# A nanobody against a GST C-terminal domain-containing protein

The target is a GST C-terminal domain-containing protein from Pichia kluyveri: MTWATLYMEPNSGRSNWISDLGKYVGLDIESVDVKTVDNYKELFQLGKTPALITSDGFKLTEAVVIYVYIINSSSKPEFLGKNLKEKATNMKWLSFFNSDFIFAFIQAFFGTTDNDKSSGMEKIYNYTEYFNNELKEKKTKYLISDEILVADIVAYKIFHQFSIFGLSYDKYNKIAPYLESLKNHPILAPK

The starting nanobody, numbered sequentially rather than by an antibody scheme, is: QVQLQESGGGLVQAGDSLRLSCAASGRTSRLGAMGWFRQAPGKEREFVAGINLDSGSTHYADFVKGRFTISRDNVKNTVYLQMNSLKPEDTAVYYCAAALVSLTGNWEKAFVYWGQGTQVTVSS

A model of the two together, with the target as the first chain:
Amino acid sequence: MTWATLYMEPNSGRSNWISDLGKYVGLDIESVDVKTVDNYKELFQLGKTPALITSDGFKLTEAVVIYVYIINSSSKPEFLGKNLKEKATNMKWLSFFNSDFIFAFIQAFFGTTDNDKSSGMEKIYNYTEYFNNELKEKKTKYLISDEILVADIVAYKIFHQFSIFGLSYDKYNKIAPYLESLKNHPILAPK
Amino acid sequence: QVQLQESGGGLVQAGDSLRLSCAASGRTSRLGAMGWFRQAPGKEREFVAGINLDSGSTHYADFVKGRFTISRDNVKNTVYLQMNSLKPEDTAVYYCAAALVSLTGNWEKAFVYWGQGTQVTVSS
């Protein structure tokens, strides 16, 4: 039976994998394209996606919060980390990608002035170098653990979004093989 | 941390050719792409041509129409713009630019390092 309804945009890298996350952790999530919903702001005042309504009527917004709620409601809460340090590090990376990095992307490609766009691109480059160095310094097979965690999925989706916009990361000796190592994960693999 | 120096500008007659050079120095190991922009008086800066340094793949603005060719010398960290069949409307300051990634699209938005510019003047 459907555990929750997800209101989403099919072309959004923040939304379009959440039903696959549900399937991966054993929760049935029905996705609804927000464009098909009349008067969407009556359901969610800010009109933003992704947004979740559970079968018992609990409403939740904010992409990162939705990821965390799904995983913690499931039989696989360890996808957020096995201990306090892994959980904190997952949350750090989720926050970084969904706040700092994605905002730099929005500024670079959708900003209002040329100076804003240039500043956004410089941030993308700085954050990319930071991430490549973090991958260089890690002691684990993946970003946080020897197992793929949700932060790895979000990292993959971010760099995939950037590649759609024409930014190739083939020169980055840590990022490129890291993304290759993730591509066949059940959440990420082509359907 | 990357410095770009253009050279090869000047005054030429319509129909002439000119070759611009741009040498990159400093921390060049991360450079993914280089390119050329131009700015005519009273106009906004516009993309001319770009090249990915690793693959050599190129992209040109529509107005180039095969008249300009970008090329690279990775040993010298230098790119060139060969400009043939020059027209008075090609008169502009030409800027070299660099990006820290290789590019497959949005060439105009990725460039964050800039040279000082070199003047190209094409008389009729």
């Amino acid at each position: 039976m459907t555990w929750a309804t997800l209101y989403m945009e099919p072309n959004s890298g923040r939304s379009n994998w959440i039903s696959d996350l549900g399937k991966y952790v054993g929760l049935d999530i029905e996705s609804v394209d927000v464009k098909t919903v009349d008067n969407y702001k009556e359901l969610f005042q800010l009109g933003k996606t992704p947004a979740l309504i559970t079968s018992d009527g609990f409403k939740l917004t904010e992409a990162v919060v939705i990821y965390v709620y799904i995983i913690n409601s499931s039989s696989k809460p360890e996808f957020l980390g096995k201990n306090l340090k892994e959980k904190a590090t997952n949350m750090k990376w989720l926050s970084f990608f969904n706040s700092d990095f994605i905002f730099a992307f929005i500024q670079a490609f959708f900003g209002t002035t040329d100076n804003d766009k240039s500043s956004g691109m410089e941030k993308i480059y700085n954050y990319t170098e930071y991430f490549n160095n973090e991958l260089k310094e890690k002691k684990t097979k993946y970003l946080i653990s020897d197992e793929i965690l949700v932060a790895d999925i979000v990292a993959y989706k971010i760099f995939h979004q950037f590649s759609i916009f024409g930014l190739s990361y083939d020169k980055y000796n840590k990022i490129a093989p890291y993304l290759e190592s993730l591509k066949n994960h059940p959440i990420l693999a082509p359907k | 941390q990357v410095q770009l120096q253009e050279s090869g500008g000047g005054l030429v007659q319509a129909g002439d050719s000119l070759r611009l050079s741009c040498a990159a120095s400093g921390r060049t190991s991360r450079l993914g792409a280089m390119g050329w922009f131009r700015q005519a008086p009273g106009k906004e800066r516009e993309f001319v041509a770009g090249i990915n340094l690793d693959s050599g793949s190129t992209h040109y603005a529509d107005f180039v129409k095969g008249r300009f060719t970008i090329s690279r010398d990775n040993v010298k960290n230098t790119v060139y713009l060969q400009m043939n069949s020059l027209k008075p409307e090609d008169t502009a300051v030409y800027y070299c630019a660099a990006a820290l990634v290789s590019l497959t699209g949005n060439w105009e938005k990725a460039f964050v390092y800039w040279g000082q510019g070199t003047q190209v003047t094409v008389s009729s």

All structures and binding effects described here are computed predictions, not measurements.

## CDR3 and the target's helical face

The first trial makes Y113R in the binder's CDR3, and the predicted interface is far less stable than that of the parent, the best design so far. Y113 has no steady contact with the target, so the contacts do not explain why the variant cannot be placed with confidence. The starting design remains the parent until a mutation improves on it.

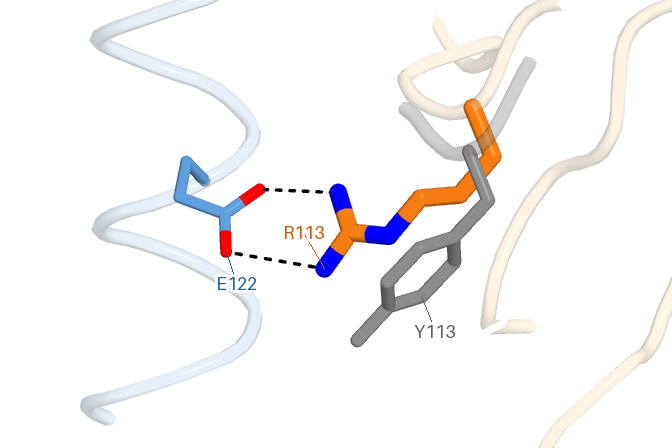
Y113R is shown near target E122, with the old side chain gray, the new one orange and target residues blue. The close-ups each come from a single predicted structure, whose polar contacts are dashed; the discussion ignores those that don't recur across predictions.

If N106M is made, the binder is expected to bind far worse. The asparagine rests against target F109 and hydrogen-bonds to the backbone of target F165. Methionine has no amide to make that bond, which may be why the variant finds no reliable binding position.

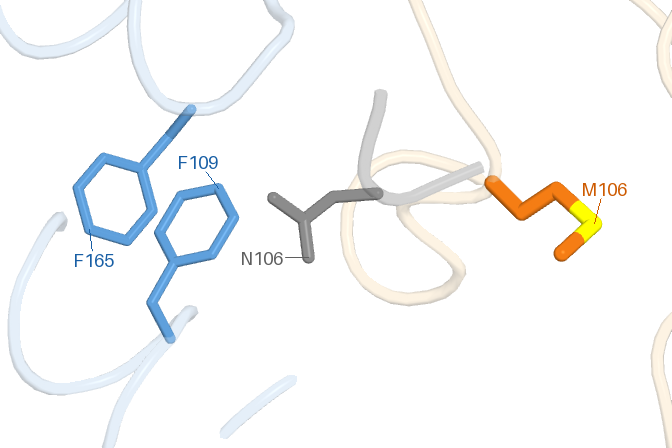
N106M is overlaid on the parent's pose beside target F109 and F165.

A110I yields a much looser binder in the prediction. The alanine's backbone hydrogen-bonds to target Y125, while the variant has no well-defined placement. A bulky, branched side chain may prevent the close approach this bond needs.

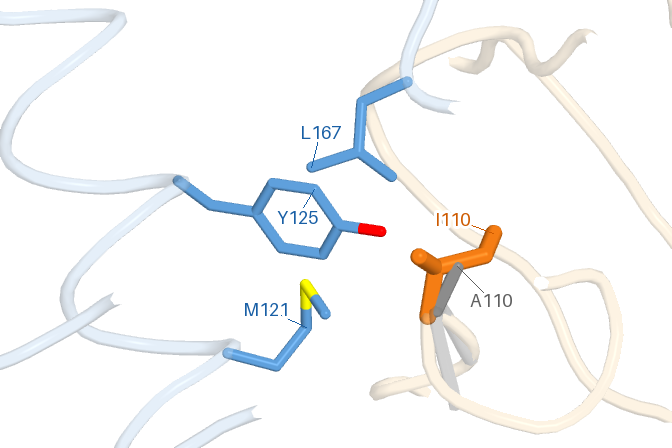
A110I is overlaid on the parent's pose near target M121, Y125 and L167.

The G105D variant is predicted to bind far less tightly than the parent. Glycine only grazes target F165 and G166, and with aspartate the arrangement of the complex becomes uncertain. The loop may need glycine's small size or backbone freedom here.

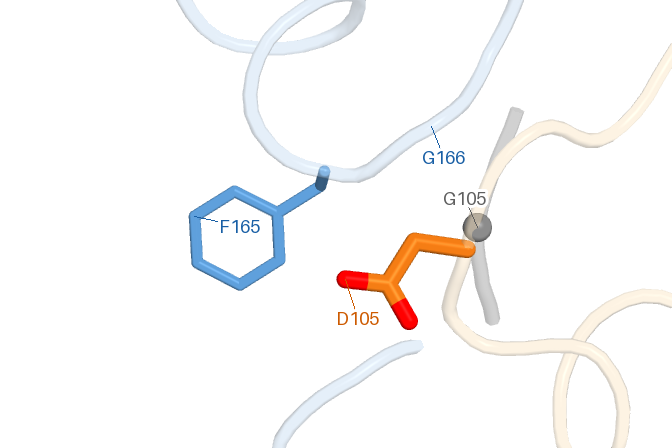
G105D is shown beside target F165 and G166.

After L100Y, the modelled interface is far less stable. The leucine lies against target Y125, but no dependable contacts can be assigned to its replacement. Tyrosine's longer, rigid ring and polar tip may fit poorly where a compact aliphatic group sits.

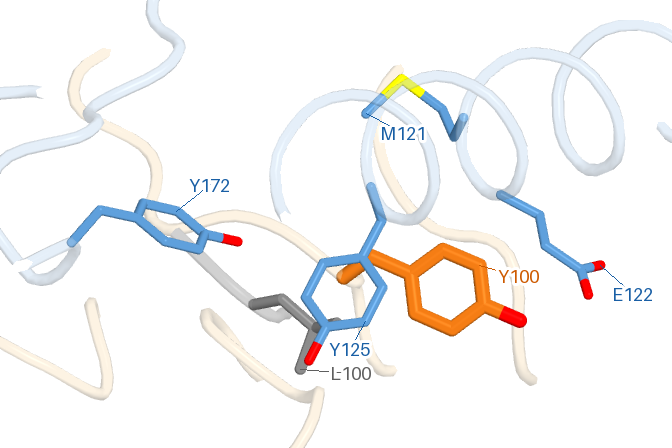
L100Y is shown with target M121, E122, Y125 and Y172.

With K109Q, the binder is predicted to bind far worse. Binder K109 leans on target F109 and sits near the like charge of target K117. Glutamine should remove that repulsion, yet the variant has no settled position, suggesting that lysine's long chain against the ring matters more.

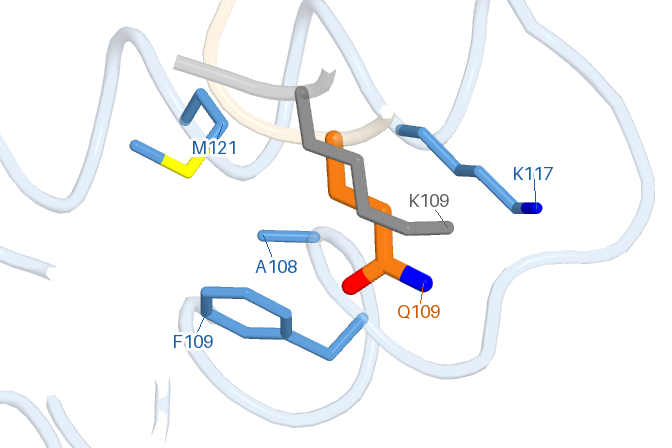
Binder K109Q is shown with target F109, K117 and M121.

## CDR1 and CDR2 around target K171 and Y172

R30M, in CDR1, yields a far looser predicted binder. The arginine forms a salt bridge with target E129 and lies against target Y172. Methionine keeps a long, flexible chain but gives up the charge, a possible reason why no trustworthy complex emerges.

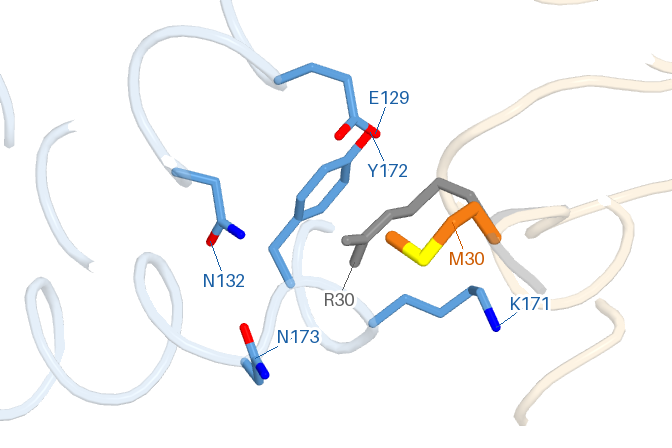
R30M is overlaid on the parent's pose near target E129 and Y172.

The R30I variant is expected to bind far less tightly than the parent. Its placement is uncertain too, and isoleucine cannot replace the salt bridge to target E129. Both replacements suggest that hydrophobic contact alone is insufficient here.

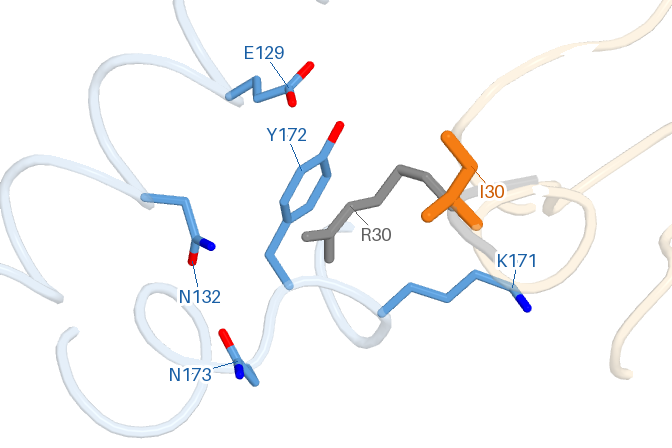
R30I is shown with target E129 and Y172.

The computed interface after G32E is far less stable. This CDR1 glycine brushes target K171, so glutamate might seem a natural partner, but the variant has no clear binding mode. Crowding or a change in loop shape may outweigh any attraction.

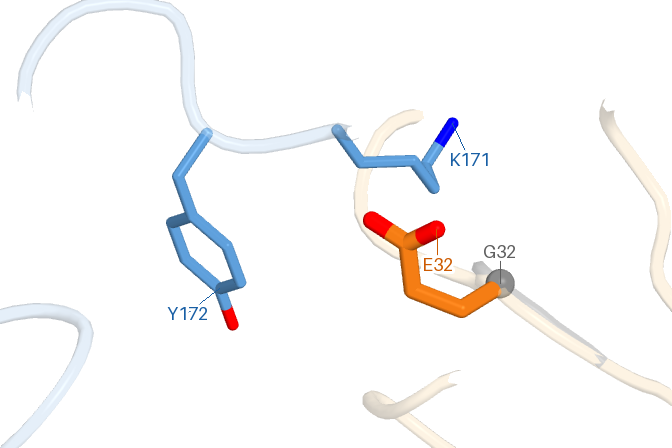
G32E is overlaid on the parent's pose near target K171 and Y172.

If D54Q is made in CDR2, predicted binding is far worse. The aspartate lies against target K171 and forms a salt bridge with it. Neutral glutamine cannot preserve the charge pair, which may explain why the complex is no longer well defined.

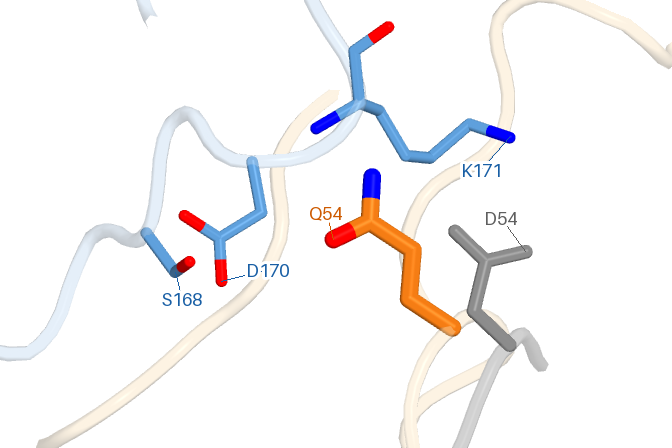
D54Q is overlaid on the parent's pose near target S168, D170 and K171.

D54S yields a much looser binder in the model, without a dependable orientation. Serine is short and uncharged, a poor substitute opposite target K171. With a longer and a shorter neutral residue faring alike, this parent appears to depend on the salt bridge.

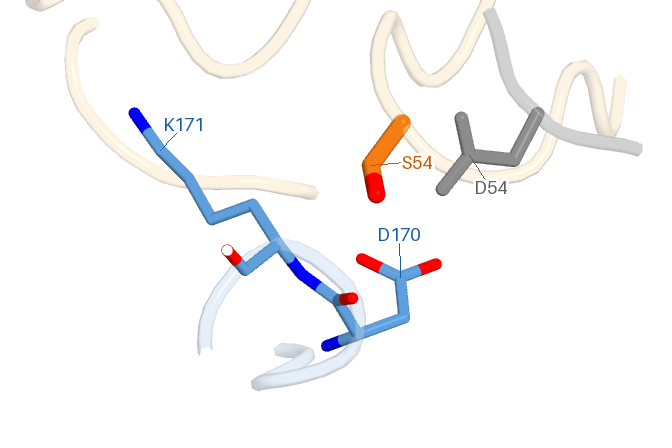
D54S is shown with target D170 and K171.

## CDR3 along the target's loop and adjoining helices

The G105R variant is computed to bind far less tightly than the parent. Glycine's light contact with target F165 and G166 gives way to an unresolved placement. Since both charges are disfavored here, space or backbone geometry is a likelier constraint than electrostatics.

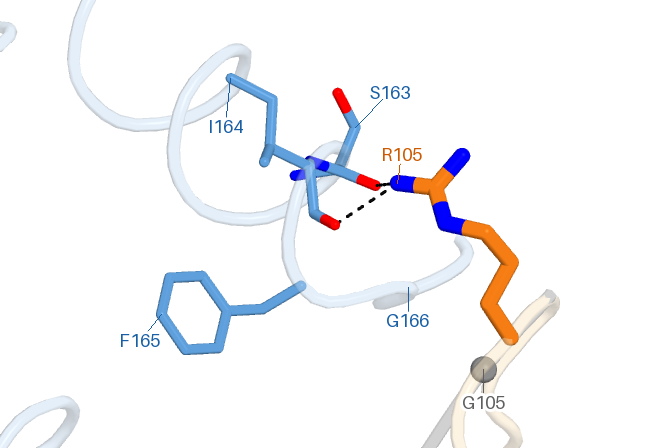
G105R is shown with target S163, I164, F165 and G166.

After S102N, the predicted interface is more stable. Asparagine keeps serine's backbone-to-backbone hydrogen bond with target S168, adds a hydrogen bond to target D170 and rests against target K171. Nearby, binder V101 gains contact with target F162 and Y172, and binder G105 forms a backbone hydrogen bond with target G166. The longer polar side chain may help seat this whole stretch of CDR3. The S102N variant becomes the parent.

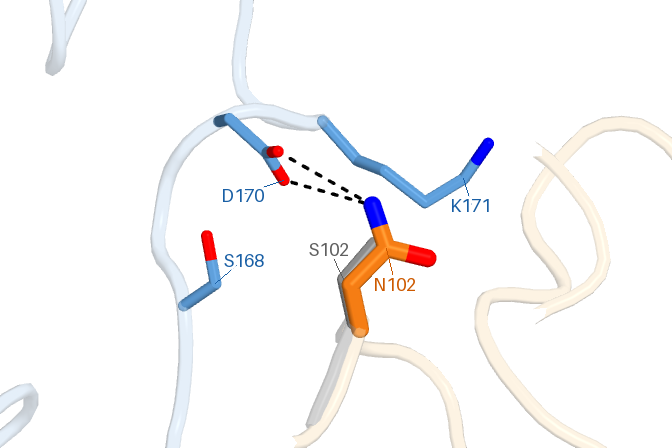
S102N is shown with target S168, D170 and K171.

If L103F is added, the binder is expected to bind far worse. Leucine makes only glancing contact with target G166 and L167, and the variant cannot be positioned reliably. A rigid ring may disturb the backbone hydrogen bonds on either side, although the contacts do not establish this.

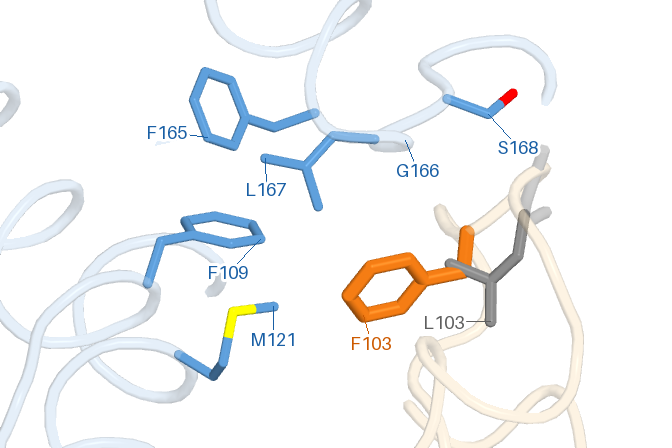
L103F is shown with target F165, G166, L167 and S168.

V101F, applied to the S102N parent, yields a tighter predicted binder. Valine contacts target Y125, F162, L167 and Y172. Phenylalanine keeps all but Y172 and also reaches target M121, I124 and T128, so the ring probably fills this largely hydrophobic patch more completely.

The surrounding contacts shift as well. Binder R30 trades its salt bridge with target E129 for one with E122 and settles against target Y125, while binder L100 gains target M121. Target K171 loses its hydrogen bond to the backbone of binder L31 and its salt bridge with binder D54. The new parent carries both S102N and V101F.

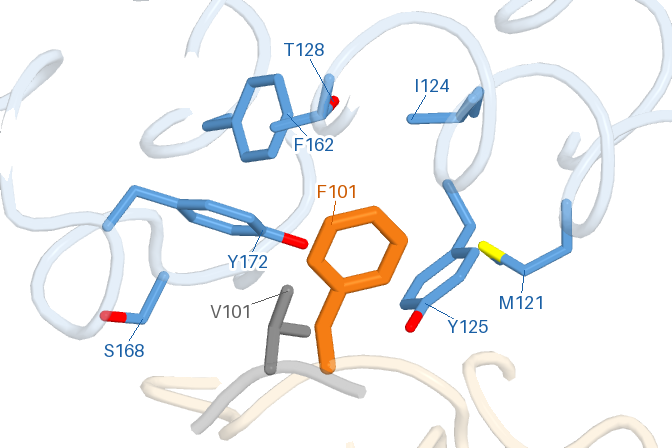
V101F is shown with target M121, I124, Y125, T128 and F162.

## Polar positions facing target K171 and F165

The D54R variant is predicted to bind about as well as the parent. D54 now only skims target K171; arginine lies against that lysine, while binder F101 loses contact with target T128. The charge reversal is probably tolerated because the salt bridge is already gone, a reminder that a position's needs depend on the rest of the design. The mutation is not kept.

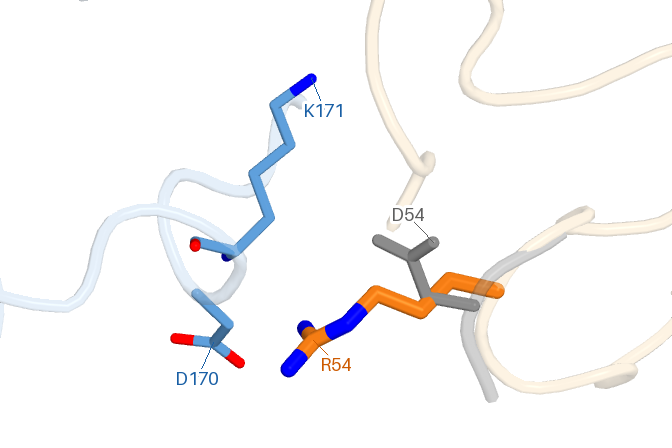
D54R is shown with target D170 and K171.

The modelled interface after N106D is less stable. Asparagine touches target F165 and hydrogen-bonds to its backbone, whereas aspartate holds no steady contact. Binder G105 also loses its backbone bond to target G166, although binder F101 gains target Y172. Aspartate has nearly the same shape but, like methionine, no side-chain hydrogen-bond donor, which points to the amide as the useful feature. The parent keeps N106.

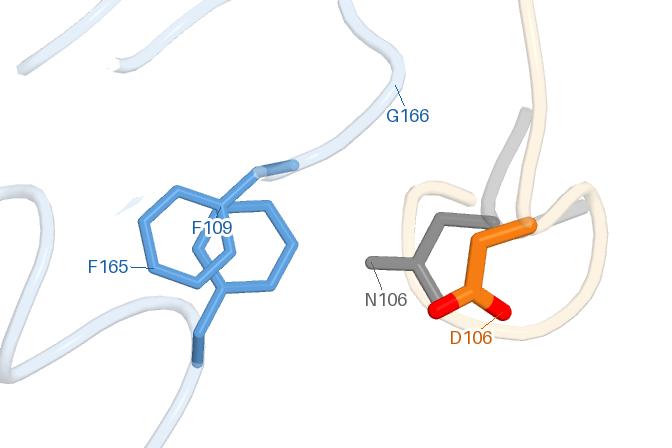
N106D is shown with target F109, F165 and G166.

## The interface as a whole

The best design carries S102N and V101F and is predicted to bind far better than the start: QVQLQESGGGLVQAGDSLRLSCAASGRTSRLGAMGWFRQAPGKEREFVAGINLDSGSTHYADFVKGRFTISRDNVKNTVYLQMNSLKPEDTAVYYCAAALFNLTGNWEKAFVYWGQGTQVTVSS

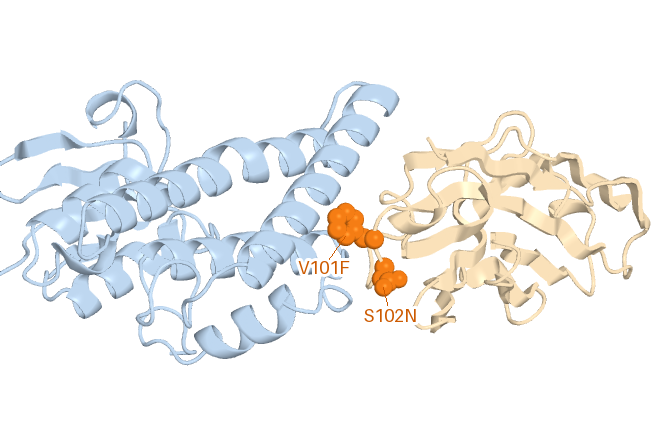
The final complex is shown with the target pale blue, the binder pale orange and the side chains changed by S102N and V101F as orange spheres.

The predictions favor an interface carried mainly by CDR3. Its hydrophobic center is an aromatic ring at binder position 101, set against target M121, I124, Y125, T128, F162 and L167. Binder L100 and V112 cover the neighboring helical surface, with leucine preferred to tyrosine at 100.

Beside this patch, the predictions favor backbone pairing with the target's loop: binder N102 with target S168, and binder T104 and G105 with target G166. Asparagine is preferred to serine at 102, though its added contacts with target D170 and K171 are not evident in the final complex. Position 105 favors glycine, and 106 an amide that can bond to the backbone of target F165. Binder R30 supplies a salt bridge to target E122, and binder Y113 now hydrogen-bonds to the same residue.

The changes to avoid, on these predictions, are hydrophobic replacements for binder R30, charged residues in place of G32, G105 or Y113, extra bulk at 103 or 110, glutamine at 109, and loss of the amide at 106. Most were tried only on the starting design. An acid at binder position 54 appears to matter only while it pairs with target K171.